Client: The target is 60S ribosomal protein L30 from Capsicum: MVAAKKTKKTHESINNRLALVMKSGKFTLGYKTVLKTIRSSKAKLVIIANNCPPIRKSEIEYYAMLAKVGVHHYNGNNVDLGTACGKYYRVCCLSIIDPGDSDIIKSLPSDQ

The starting binder is: GSEEDEEQIRKYEIFLRLDKRILKFYRELARELKRKKDKSPEDKRELKELEEDIKETEEMIAEIKEAIEEYKRRQ

The two are predicted to dock like this:
Amino acid sequence: MVAAKKTKKTHESINNRLALVMKSGKFTLGYKTVLKTIRSSKAKLVIIANNCPPIRKSEIEYYAMLAKVGVHHYNGNNVDLGTACGKYYRVCCLSIIDPGDSDIIKSLPSDQ
Amino acid sequence: GSEEDEEQIRKYEIFLRLDKRILKFYRELARELKRKKDKSPEDKRELKELEEDIKETEEMIAEIKEAIEEYKRRQ
Repeated sequence: MVAAKKTKKTHESINNRLALVMKSGKFTLGYKTVLKTIRSSKAKLVIIANNCPPIRKSEIEYYAMLAKVGVHHYNGNNVDLGTACGKYYRVCCLSIIDPGDSDIIKSLPSDQ
Repeated sequence: GSEEDEEQIRKYEIFLRLDKRILKFYRELARELKRKKDKSPEDKRELKELEEDIKETEEMIAEIKEAIEEYKRRQ
């Protein structure tokens, strides 16, 4: 009972927090720009969809490890993540540069 | 300081080596797929995706090389 509520509420919370980043913060979407923000020390948190191609996922994780940037593995595919970002296209990964009014970084400790 | 620049160069060189290996892998996959005589619609779509991945990886490698040269000029 409690575990089921926590899981459902956690999913809703991440999508709401992402929507707030999209409205009030700074971010990039997509593989190439995410890696660029990690290299340039702009990225504060990276989120990766659960169907990101394994080689691309490993590349992002390695970049993030070297730059000490947190990575969150989103519990949804690139369609789900795109929708959560308010986009009409698939989003394989994204980088949060400035969470704005969102507490997403504080509320989503990295999986790594 | 110059120690910070050297560390950044070292990191960028690691990124460069990683992306070069990824590029080699993608090129090998694309080469294998191009050799198929009777490509399915899925094979054709996969090849197009590989070619896009190759182009993106080449562009990132160029960006990393440029960044390394910029840091070296500062030393």

How does it sit?

Consultant: All structures and binding outcomes here are computed, with nothing measured. The binder's first helix lays mostly aromatic and aliphatic side chains against target R39, I55, Y62, Y63 and L66. Its second helix brings acidic groups to target K32, R39 and R56, and packs against Y31 and L35.

Client: The first step is Y12F. Binder Y12 rests on target R39 and hydrogen-bonds to its backbone.

Consultant: The variant is predicted to bind worse, and has no reliable pose. Perhaps a wholly nonpolar ring suits this spot poorly.

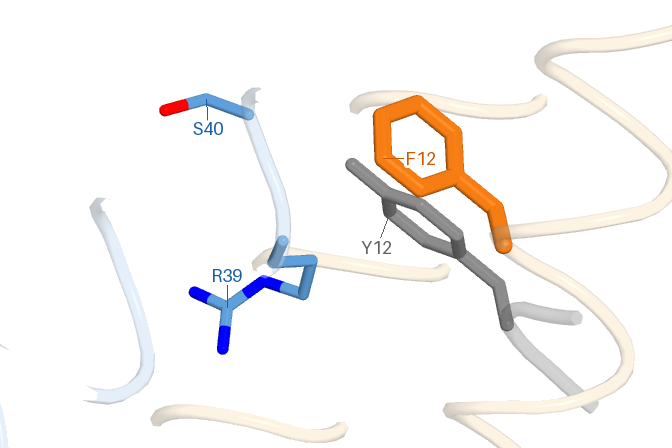
Y12F beside target R39 and S40, with the old side chain gray, the new one orange and target residues blue. Each close-up shows one of several predicted models, with close polar atoms joined by dashes; some don't hold up in repeat predictions, and the text doesn't count them.

Client: What about F15H? Binder F15 lies against target R39, Y63 and L66.

Consultant: Predicted binding is much worse, with no dependable placement. Histidine is probably too small and polar to cover this largely hydrophobic patch.

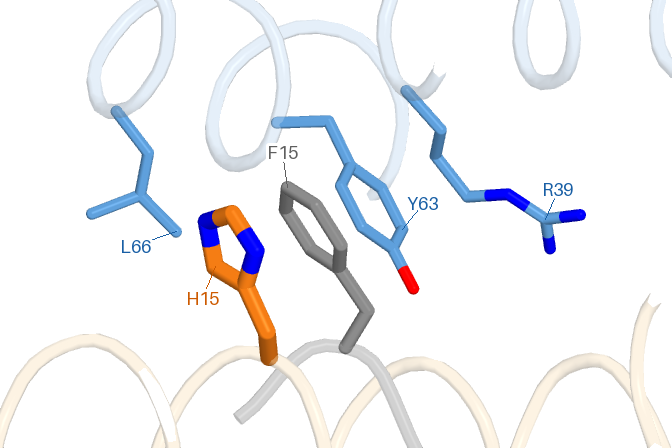
F15H with target R39, Y63 and L66.

Client: Binder T57 hydrogen-bonds to target R56. What does T57D do?

Consultant: It is predicted to bind about as well. Aspartate forms a salt bridge with R56, but binder D53 and E56 already pair with that arginine, so another acid may add little. T57 stays.

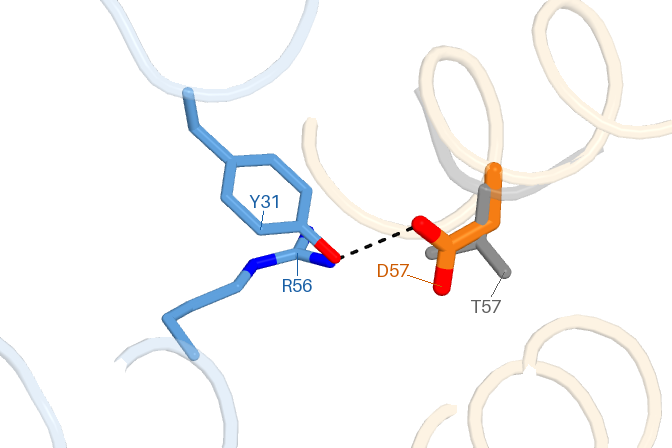
T57D with target Y31 and R56.

Client: And E63N, where binder E63 forms salt bridges with target K32 and R39?

Consultant: That is predicted to bind much worse, and its position on the target is uncertain. The likely cost is removing a negative charge between positive side chains.

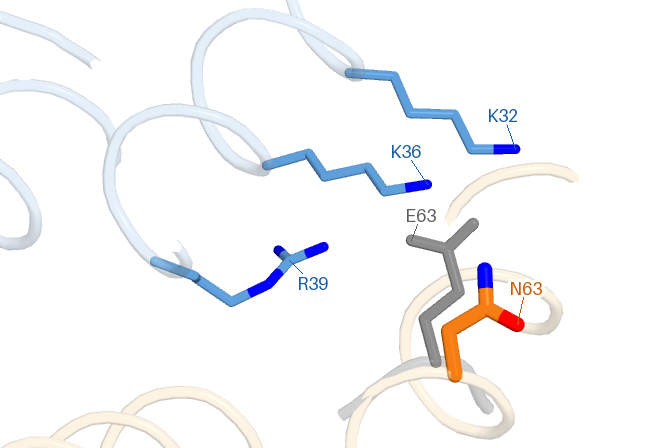
E63N laid onto the earlier design's pose, with target K32, K36 and R39.

Client: Next is M60I. Binder M60 contacts target Y31, K32 and L35.

Consultant: This one is predicted to bind much better and becomes the running best. I60 packs against just K32, so the contacts don't explain the gain. Possibly a shorter, less flexible side chain lets the helix settle more comfortably.

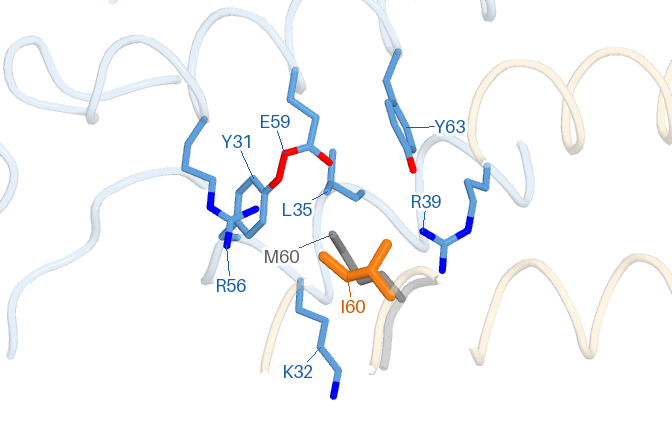
M60I with target Y31, K32, L35, R39, R56, E59 and Y63.

Client: With I60 in place, how does F25Y fare? Binder F25 leans on target I55.

Consultant: Predicted binding hardly changes. Tyrosine keeps that contact, suggesting the ring does the work and the hydroxyl adds little. F25 remains.

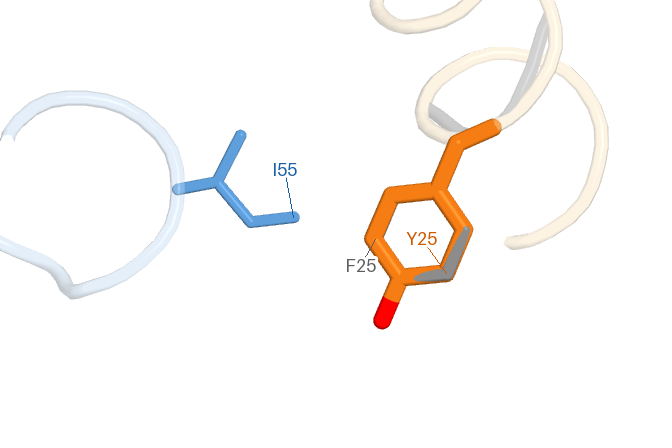
F25Y next to target I55.

Client: Binder D19 hydrogen-bonds to target Y63 and sits near the like charge of target E59. What happens with D19S?

Consultant: The design is predicted to bind much worse, so D19 stays. Serine keeps the bond to Y63, but binder L18 loses target E59, binder I22 loses target I55, and the backbone of binder D53 no longer bonds to target R56. Aspartate may help hold the wider arrangement despite the apparent repulsion.

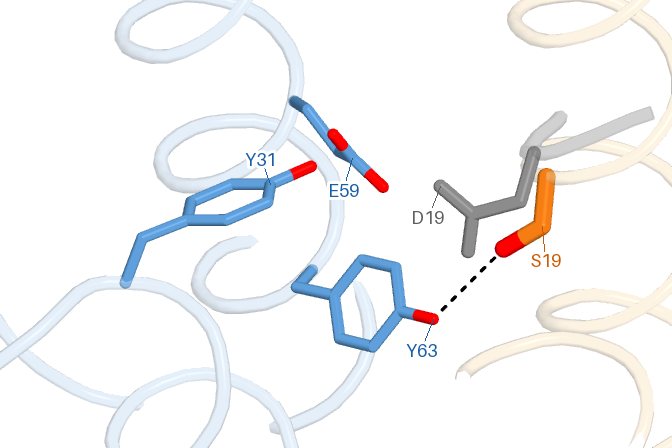
D19S with target Y31, E59 and Y63.

Client: What about E63R, replacing the binder glutamate that bridges target K32 and R39?

Consultant: Much worse binding is predicted, and no trustworthy pose emerges. Arginine brings positive charge to a positive patch, which probably repels it.

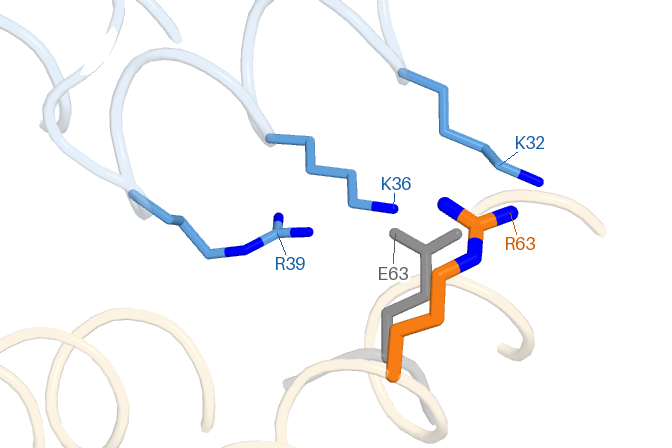
E63R laid onto the earlier design's pose, with target K32, K36 and R39.

Client: And E63D, at that same bridging position?

Consultant: It is predicted to bind about the same as the running best, which keeps E63. The shorter aspartate only grazes target K32 and R39, while binder I60 gains contact with target L35. Alongside asparagine and arginine, this suggests negative charge matters more here than direct salt bridges.

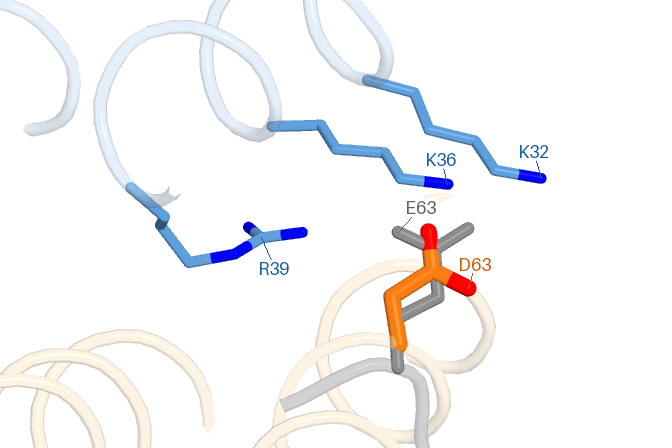
D63 from the E63D substitution, with target K32, K36 and R39.

Client: The binder's own E59 forms a salt bridge with target K32. How does E59K do?

Consultant: The substitution is predicted to bind much worse, leaving no convincing pose. Lysine facing lysine presumably turns attraction into repulsion.

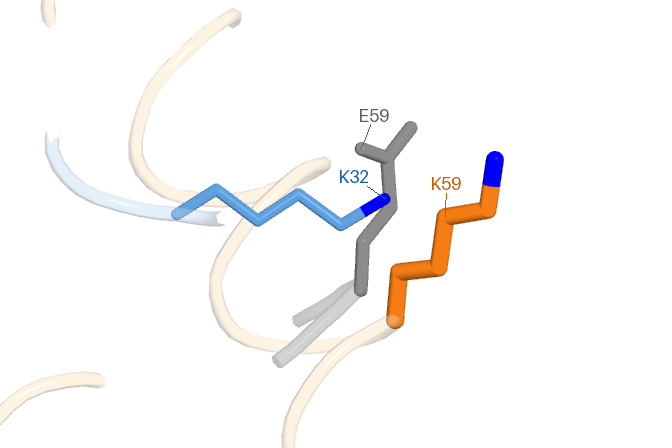
Binder substitution E59K with target K32.

Client: Consider F15Y, at the binder ring that covers target R39, Y63 and L66.

Consultant: Tyrosine is predicted to bind better, and joins I60 in the running best. It touches the same residues, so the contacts alone don't account for the improvement. It keeps the large ring that histidine lacked, and its hydroxyl may suit the polar surroundings of R39.

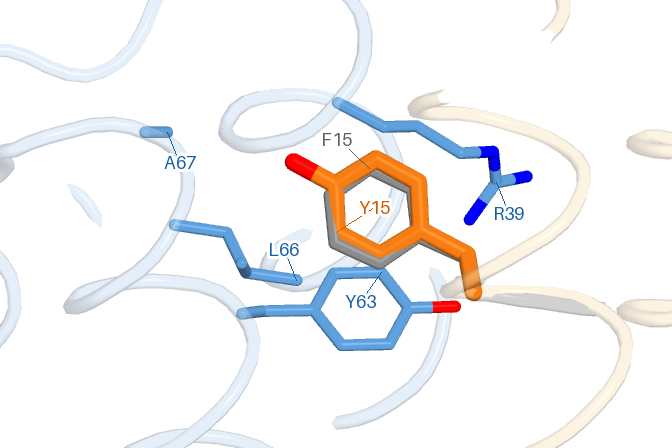
F15Y with target R39, Y63, L66 and A67.

Client: Now Y12H. Binder Y12 still packs against target R39 and bonds to its backbone.

Consultant: The prediction is for better binding, so H12 is carried forward. Histidine rests on R39 without the backbone bond, which therefore seems dispensable. Tyrosine and histidine both have polar groups that phenylalanine lacks, so polarity may be what helps, though phenylalanine was tried in an earlier background.

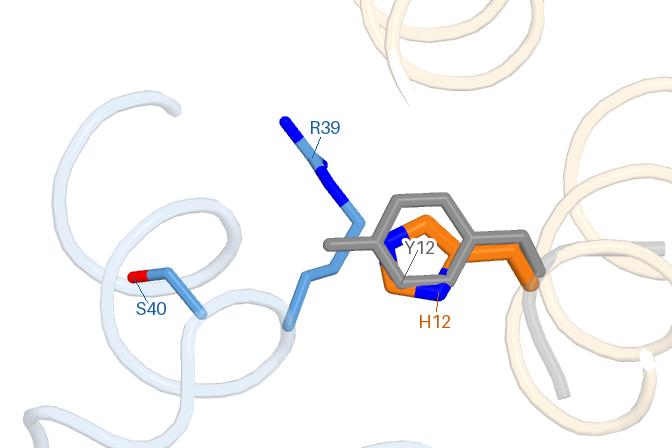
Y12H with target R39 and S40.

Client: What does I14A do? Binder I14 lies against target Y62 and L66.

Consultant: Predicted binding stays about level, and I14 is retained. Alanine scarcely reaches either residue, and binder K11 also loses touch with target L66. These contacts appear to contribute little.

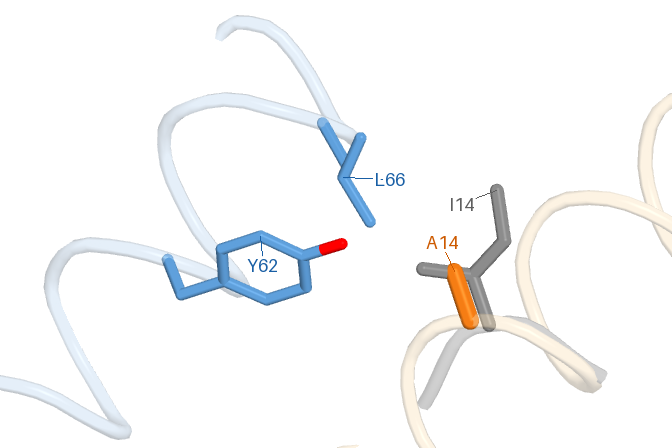
I14A with target Y62 and L66.

Client: Binder D53 holds target R56 through a salt bridge and a hydrogen bond from its own backbone. What about D53Q?

Consultant: It is predicted to bind much as before, so D53 stays. Glutamine keeps the backbone bond and replaces the salt bridge with a hydrogen bond, while binder E56 loses its bridge to R56. That arginine seems content with neutral polar partners.

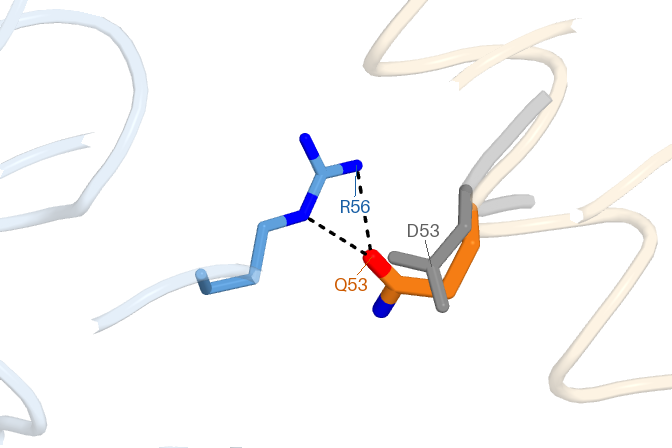
D53Q with target R56.

Client: Binder I64 packs against target R39. How does I64Y fare?

Consultant: This variant is predicted to bind much worse and cannot be placed with confidence. A bulky ring may crowd R39, which binder H12, Y15 and E63 already surround.

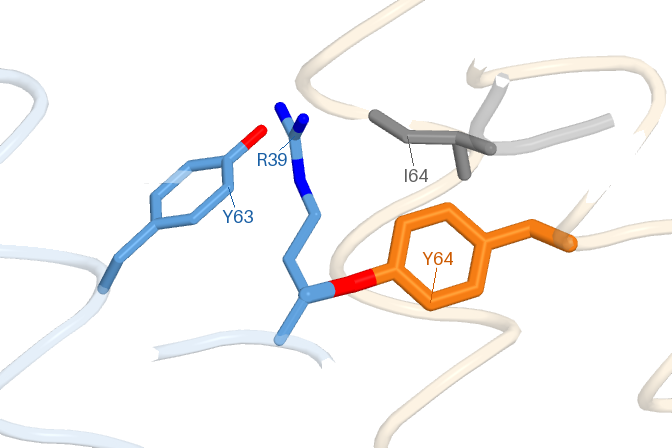
I64Y with target R39 and Y63.

Client: And E59D, at the binder acid paired with target K32?

Consultant: There is little predicted difference, so the binder keeps E59. Aspartate preserves the salt bridge, although binder E63 loses its own to K32. Given the lysine result, charge seems to matter more than length.

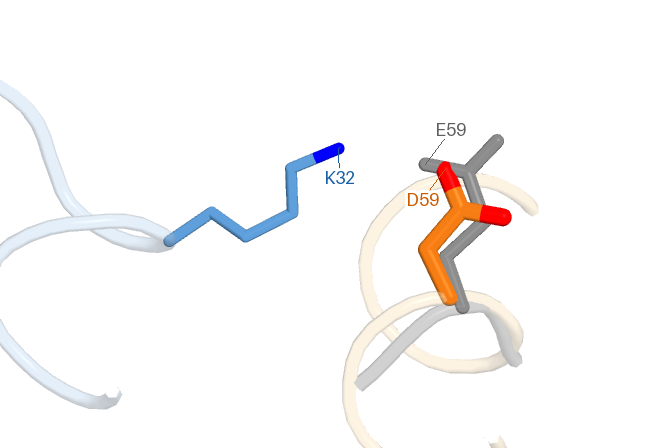
Binder substitution E59D with target K32.

Client: Which design is best overall?

Consultant: The one carrying Y12H, F15Y and M60I. It is predicted to bind much better than the start, with a confidently modelled interface in which binder I60 now packs against target Y31.

Its sequence is: GSEEDEEQIRKHEIYLRLDKRILKFYRELARELKRKKDKSPEDKRELKELEEDIKETEEIIAEIKEAIEEYKRRQ

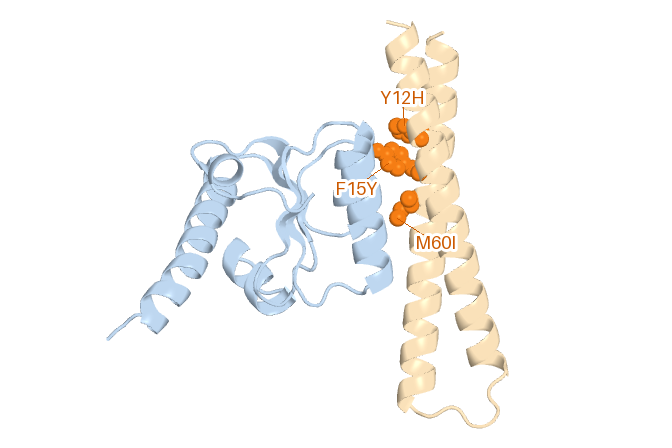
The final complex, with the target pale blue, the binder pale orange and side chains that differ from the start as orange spheres.

Client: So what does this target want from a binder?

Consultant: On the first helix, the predictions favor a large aromatic ring at binder position 15, preferably tyrosine, over target R39, Y63 and L66. They favor a polar ring at 12, with histidine doing best, and aspartate over serine at 19. Binder L18, I22 and Y26 pack along the target helix running from I55 to Y63, though none was varied.

On the second helix, they favor acids at binder 59 and 63, facing the positive patch of target K32 and R39, and either glutamate or aspartate serves. Isoleucine is preferred to methionine at 60 and to tyrosine at 64. Binder positions 14, 25, 53 and 57 tolerated the substitutions tried.

The predictions argue against positive charge at binder 59 or 63, a neutral amide at 63, phenylalanine at 12, histidine at 15 and a bulky ring at 64.